User: The target is a YchJ family metal-binding protein from an unclassified Thiomicrorhabdus, possibly just one domain of it.

Target sequence: MIDEQECDCGSGKSFTECCGPILAGKKVAESAEALMRSRYCAFKRKNESYLLASWANETRPESIEFTPDLEWVKLQINGRKMGRKKDSEGWVTFVAHYRMGQSGLTGYLHEKSYFRKEADGLWRYVDGEVKSS

Starting nanobody, numbered sequentially along the chain: QVQLQESGGGLVQAGGSLRLSCAASGNLNQIVFMGWYRQAPGKEREFVAGILLPDPALADSVKGRFTISRDNAKNTVYLQMNSLKPEDTAVYYCAAIDIRNQKTYWGQGTQVTVSS

Folding the sequences together gives this model.
Amino acid sequence: MIDEQECDCGSGKSFTECCGPILAGKKVAESAEALMRSRYCAFKRKNESYLLASWANETRPESIEFTPDLEWVKLQINGRKMGRKKDSEGWVTFVAHYRMGQSGLTGYLHEKSYFRKEADGLWRYVDGEVKSS
Amino acid sequence: QVQLQESGGGLVQAGGSLRLSCAASGNLNQIVFMGWYRQAPGKEREFVAGILLPDPALADSVKGRFTISRDNAKNTVYLQMNSLKPEDTAVYYCAAIDIRNQKTYWGQGTQVTVSS
């Protein structure tokens, strides 16, 4: 089993104590940061249904075509603005590192992501601003 | 809306050379990777070469024989294929990747056939 596996989001917690219950629908993300971390894990695991469900309706794609040959390897949260339990919106700035499988090329995505707590009480990803690398 | 147009495929004798071109158009400001994949009949699509700004990479099986380059003014990526072998026979696809949105744009494919 993977019950001792550290969560891929880099929180320092085990998967079962961090993003696992959120991806499984047993808990909801209670902050923009928690949602961001869960979505990173969902991307790494190619969990389309979670990604679409956690996306705001007006920006949600109809489907996700996961990038072939790409592996997410590390997430670093660099900043937060609002996005706590009492807030209705929030921003999370992060760097997500990736590796192109067979080539060994590495790169990173630097993004300031915008999140909103919607009328149903759930945080959703709205959009993001990509920072130049 | 990104469109990719491949050219330069064809039939070539083993040991010969071909140069593939992939011209990109549309909204390119989110594209971080352009490169080539190939697919032989009955096989999965496999990586050949790519440029992830600014670094090029090549699959091990083609190192020393293929090179990849990019003309940023023309938004075009070239694959120079030298010392071609029958096992290089495949449909070659250009790909452009928007990593933020997990979107891969593909060209139509161009057939490369290497006769022995």

Expert: All the structures and binding effects discussed here are computed, not measured.

User: What does Asp55Ser do in the nanobody's CDR2?

Expert: It is predicted to be neutral. It removes a negative charge, but neither version settles into a reliable position on the target. The starting design remains the current lead.

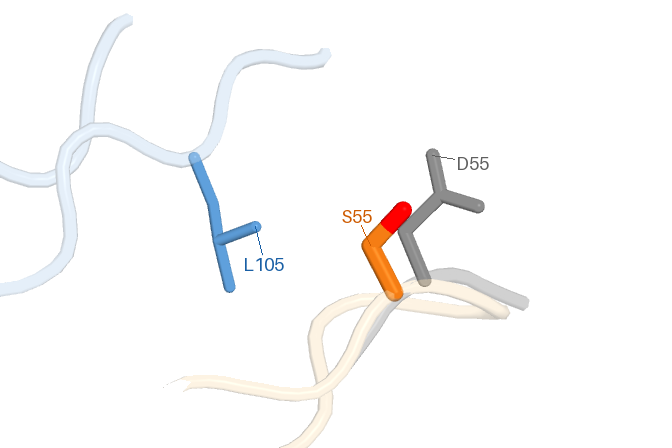
Asp55Ser near target Leu105, with the old side chain gray, the new one orange and target residues blue, as in all close-ups. Throughout, dashed lines are the polar contacts of just the one model drawn; the description keeps to bonds found in a majority of the models.

User: What about Pro56Ile in CDR2 with Ile99Gln in CDR3?

Expert: The pair is a predicted loss and is dropped. One change frees the backbone and the other makes a hydrophobic position polar, but without a trustworthy binding geometry, neither can be blamed.

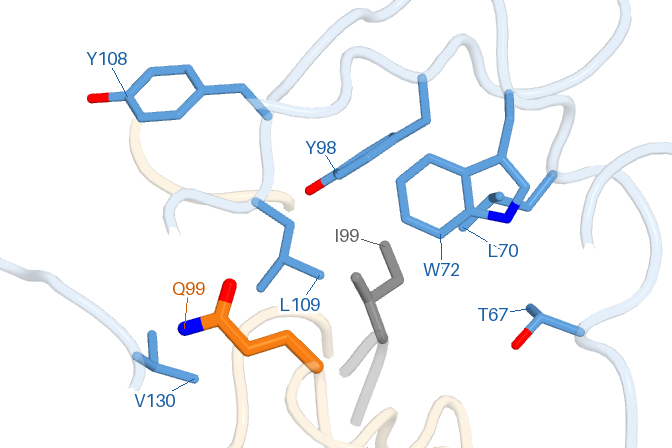
Ile99Gln with target Leu70, Trp72, Tyr98 and their neighbors.

User: And Ile99Leu alone?

Expert: That is predicted to be neutral, so the lead stands. The side chain keeps its size and hydrophobicity while its branch point moves, and the nanobody's placement stays uncertain.

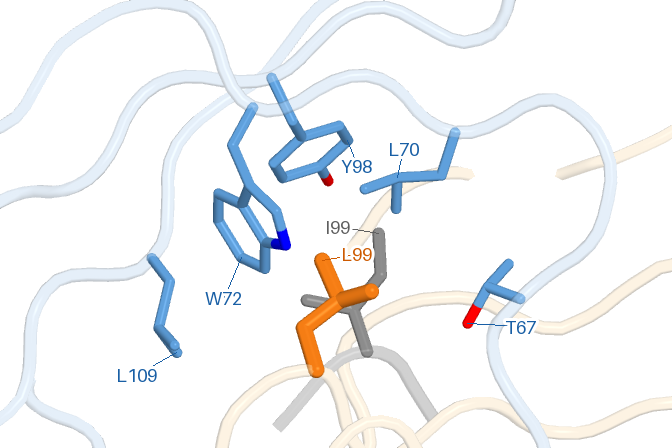
Ile99Leu with target Thr67, Leu70, Trp72, Tyr98 and Leu109.

User: How does Ala57Pro in CDR2 with Arg100Ile in CDR3 fare?

Expert: No real difference is predicted, and neither is kept. The mutant restricts the backbone and gives up a positive charge. Its docking is still unresolved, so this says little about what either residue could contribute.

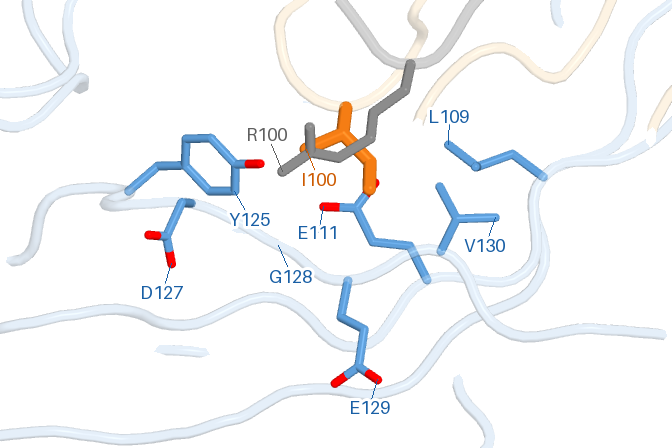
Arg100Ile with target Leu109, Glu111, Tyr125 and Asp127 through Val130.

User: What happens with Thr104Ile in CDR3?

Expert: The predicted effect is neutral, leaving the lead as it is. Replacing the hydroxyl with hydrocarbon preserves the branched shape but yields no dependable interface.

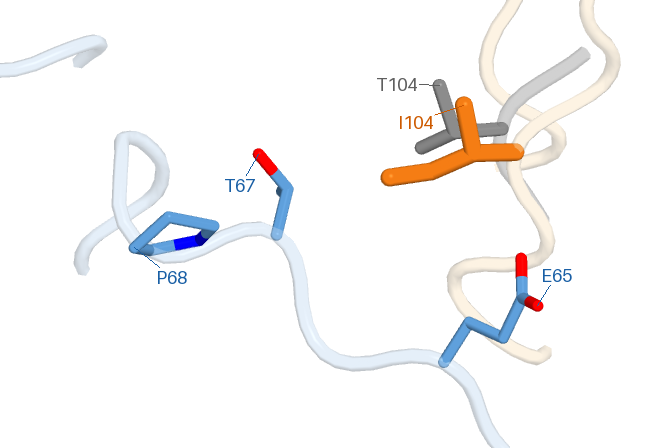
Thr104Ile with target Glu65, Thr67 and Pro68.

User: And Leu52Pro in CDR2?

Expert: This too is predicted to be neutral and is set aside. Proline shortens the side chain's reach and removes a backbone hydrogen-bond donor, but both complexes are too uncertain to compare contacts.

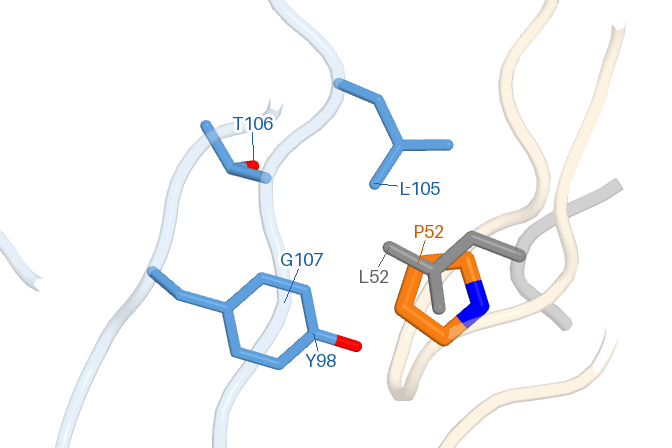
Leu52Pro with target Tyr98, Leu105, Thr106 and Gly107.

User: What about Ile99Val with Lys103Leu, both in CDR3?

Expert: Together they bring neither a predicted gain nor a loss, and the lead stays. One trims a carbon and the other removes a charge. No clear binding mode emerges, and opposing effects could be cancelling.

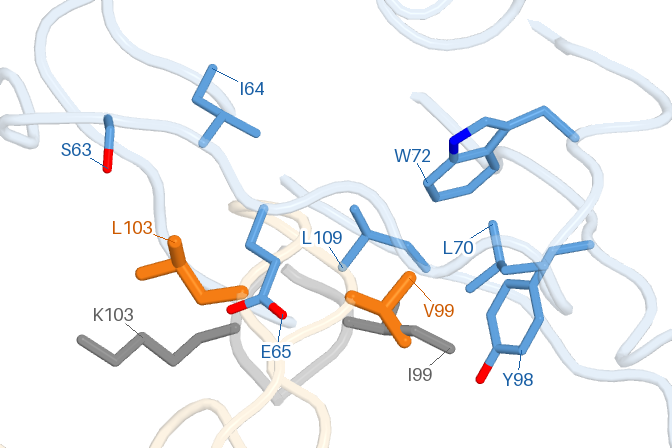
Ile99Val and Lys103Leu with target residues including Glu65, Leu70, Trp72 and Tyr98.

User: What does Ile97Lys do in CDR3?

Expert: It is predicted to be deleterious and is discarded. A flexible, charged side chain may be a poor substitute for a compact hydrophobic one here, though there are no reliable contacts to confirm that.

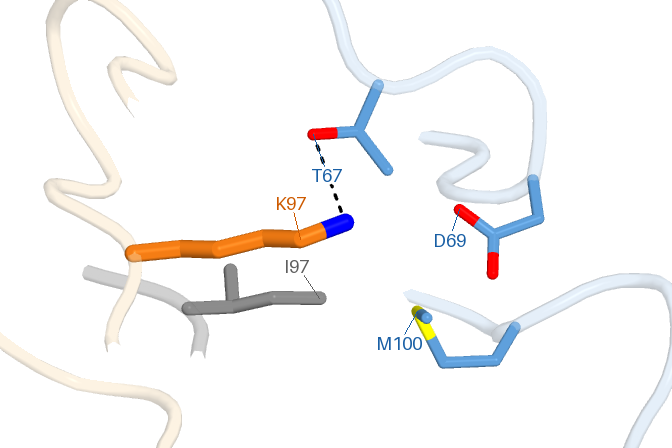
Ile97Lys with target Thr67, Asp69 and Met100.

User: How about Ile99Asn with Arg100Val?

Expert: This mutant is a predicted loss, so the starting design still leads. Placement remains unclear. Both mutants with a polar amide at 99 fare worse, hinting at a hydrophobic preference, but each carries a second change.

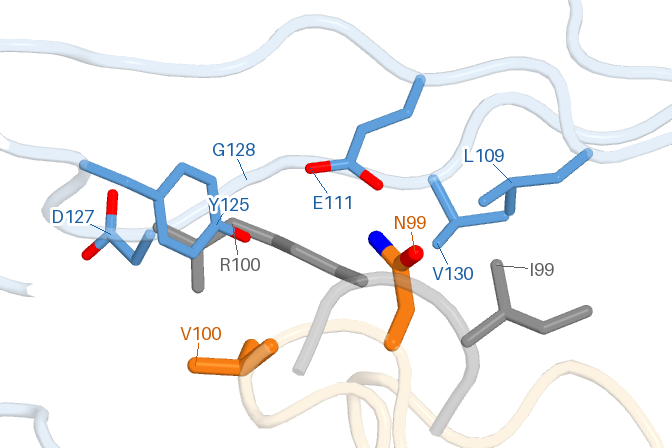
Arg100Val and Ile99Asn, the old binder laid onto the new pose, with target residues including Leu109, Glu111 and Tyr125.

User: What does Phe33Tyr do in CDR1?

Expert: It is predicted to be beneficial and becomes the current lead. The nanobody now takes up a well-defined position, with Tyr33 resting against Leu105 on a target strand. The ring suits that hydrophobic neighbor, but phenylalanine has a ring too, and the contacts don't reveal why the added hydroxyl helps.

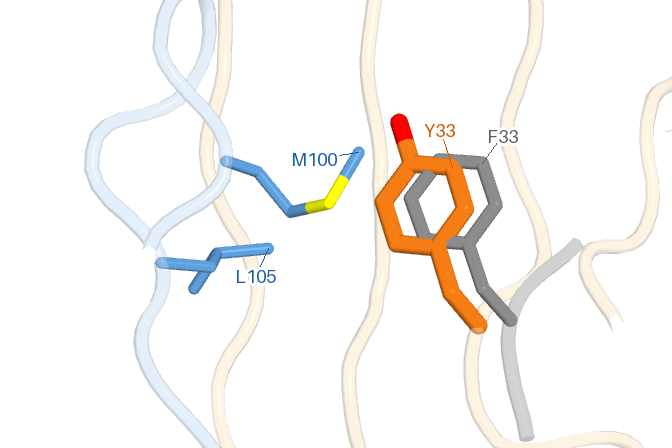
Phe33Tyr with target Met100 and Leu105.

User: On that lead, what about Val32Asn in CDR1 with Ile99Val?

Expert: The result is a large predicted gain, and both changes carry forward. Val32 only grazes target Tyr98, while Asn32 also brushes Ser133, plausibly a suitable neighbor for a polar amide. Val99 nestles against target Leu70, Trp72 and Tyr98 just as isoleucine does, so the smaller residue still reaches this hydrophobic patch. The contacts differ too little to explain the size of the gain, and neither change can take sole credit.

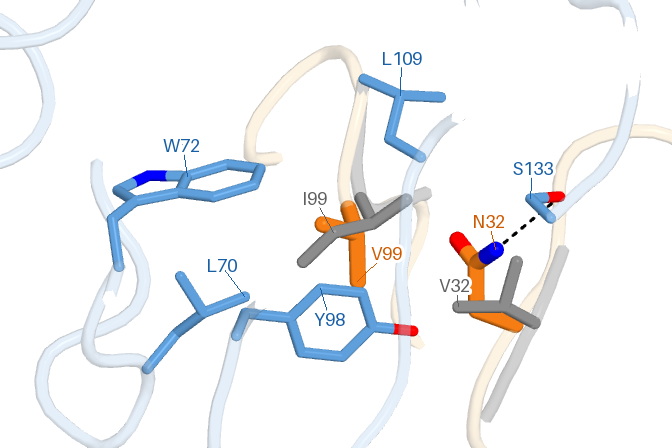
Ile99Val and Val32Asn with target Leu70, Trp72, Tyr98, Leu109 and Ser133.

User: What happens with Leu52Tyr and Thr104Lys?

Expert: They are predicted to be strongly deleterious, and both are dropped. In the lead, Leu52 lies against target Tyr98, Leu105 and Thr106, while Thr104 skims Glu65 and Thr67. The mutant no longer docks in a defined way. Tyrosine may be too bulky for leucine's place on these strands, although the lysine could also be responsible.

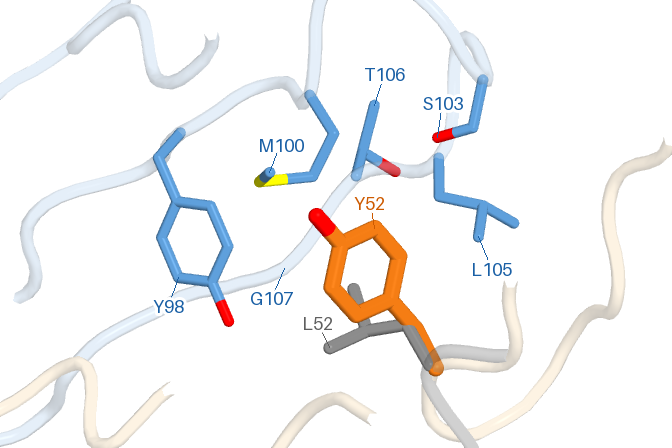
Leu52Tyr, the mutant laid onto the earlier design's pose, with target residues including Tyr98, Leu105 and Thr106.

User: And Val99Ile with Lys103Arg?

Expert: A large loss is predicted, so the lead keeps valine and lysine. Ile99 meets the same target residues as Val99: Leu70, Trp72 and Tyr98. Lys103 forms a salt bridge with target Glu65, whereas arginine makes only glancing contact despite its equal charge. The lost bridge may matter, as may isoleucine's extra bulk, but the two cannot be separated.

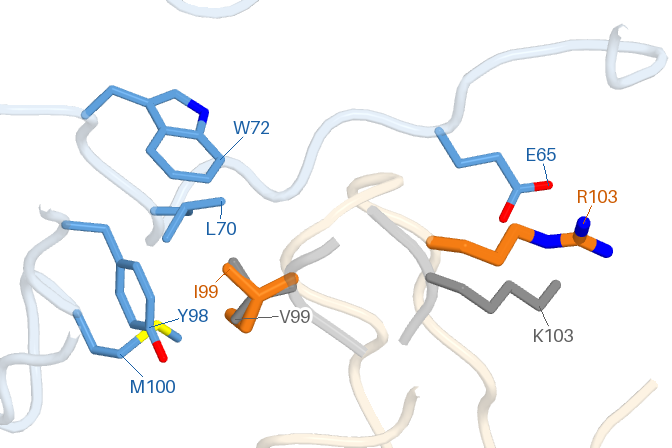
Val99Ile and Lys103Arg with target Glu65, Leu70, Trp72, Tyr98 and Met100.

User: What does Leu52Ile do?

Expert: It gives a predicted gain and becomes the current lead. Ile52 retains leucine's contacts with target Tyr98 and Leu105 but loses Thr106. A backbone hydrogen bond linking nanobody Phe47 to target Gln102 also disappears. These losses don't explain the improvement; perhaps branching nearer the backbone fits the hydrophobic surface better.

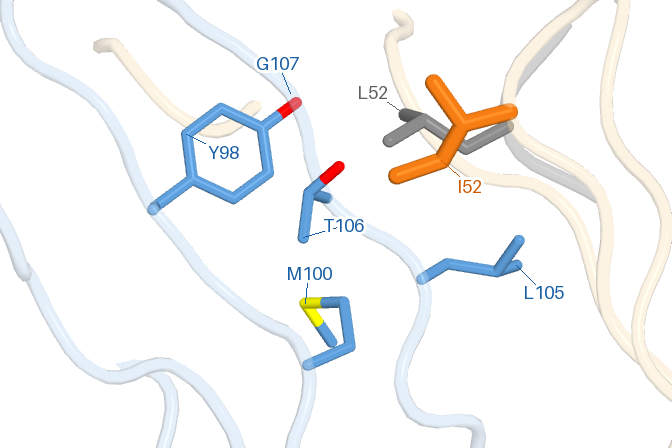
Leu52Ile with target Tyr98, Met100, Leu105, Thr106 and Gly107.

User: How does Lys103Ser fare?

Expert: It is predicted to be deleterious, and lysine stays. In this lead, Lys103 only lightly touches target Glu65 and Thr67, and serine reaches just Thr67. Elsewhere, nanobody Ile97 gains contact with target Met100, nanobody Gln102 meets target Phe43, and nanobody Thr104 hydrogen-bonds to Thr67, yet these additions don't compensate. Lysine's charge may help near Glu65 even without a salt bridge.

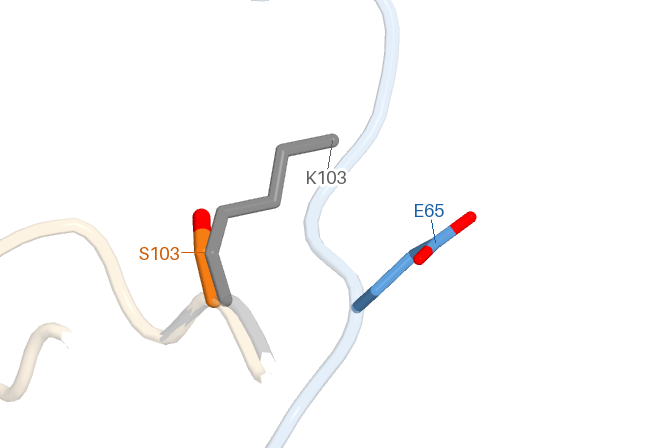
Lys103Ser with target Glu65.

User: And Asn32Asp?

Expert: That is a predicted loss and is not kept. In the current lead, Asn32 hydrogen-bonds to target Ser133. Aspartate loses that bond and merely grazes target Tyr98 and Tyr108, although nanobody Ile97 and Gln102 again pick up target Met100 and Phe43. Aspartate has a similar shape but is negative and lacks the amide's donor group, which probably makes it a poorer partner for the target's terminal serine.

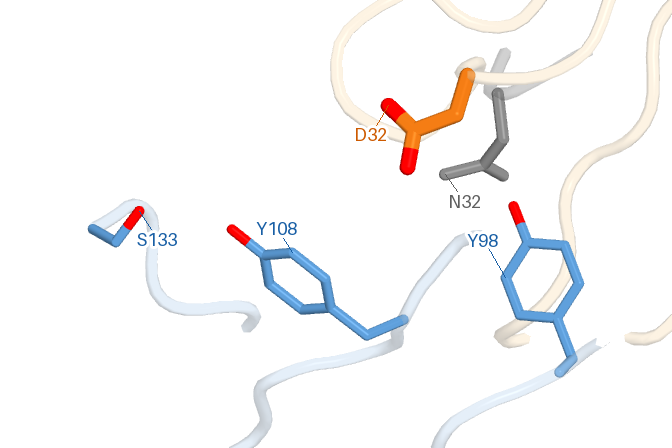
Asn32Asp with target Tyr98, Tyr108 and Ser133.

User: Which design comes out best overall?

Expert: The one combining Val32Asn, Phe33Tyr, Leu52Ile and Ile99Val. It is a large predicted gain over the start, with a confidently modelled interface.

Final sequence: QVQLQESGGGLVQAGGSLRLSCAASGNLNQINYMGWYRQAPGKEREFVAGIILPDPALADSVKGRFTISRDNAKNTVYLQMNSLKPEDTAVYYCAAIDVRNQKTYWGQGTQVTVSS

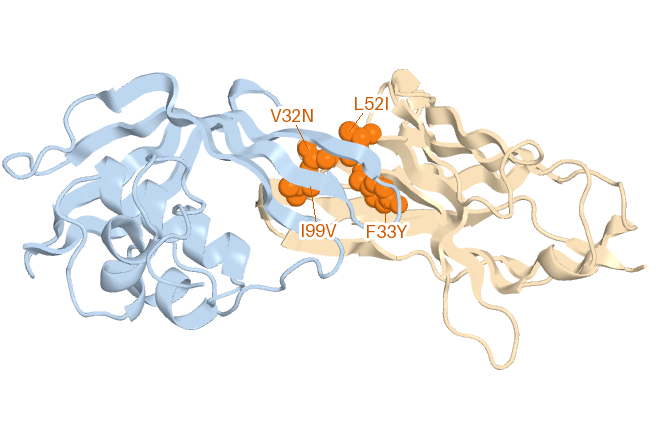
The whole final complex, target pale blue and nanobody pale orange, with side chains that differ from the start as orange spheres.

User: What does this target want from a binder?

Expert: The predictions favor hydrophobic side chains of modest size against its strands: Val99 on target Leu70, Trp72 and Tyr98, and Ile52 on target Tyr98 and Leu105. That leucine also meets the nanobody's Tyr33, which is preferred over phenylalanine, and Ala57. Nanobody Phe47 covers target Gln102 and Ser103, while Ile97 rests on target Thr67.

Polar contacts complete the modelled interface. Nanobody Arg100 lies along target Leu109 and Val130, forms a salt bridge with Glu111, and hydrogen-bonds to Tyr125 and the Gly128 backbone, though no mutant tests it in a well-docked design. Nanobody Gln102 sits against target Phe66 and hydrogen-bonds to the Thr67 backbone. The predictions also favor a neutral amide at nanobody position 32, facing target Ser133, and lysine at 103, near target Glu65.

They argue against aspartate at nanobody position 32, serine at 103 and lysine at 97. Polar residues at 99, tyrosine at 52 and arginine at 103 also look unfavorable, with less certainty because each appears only alongside another change.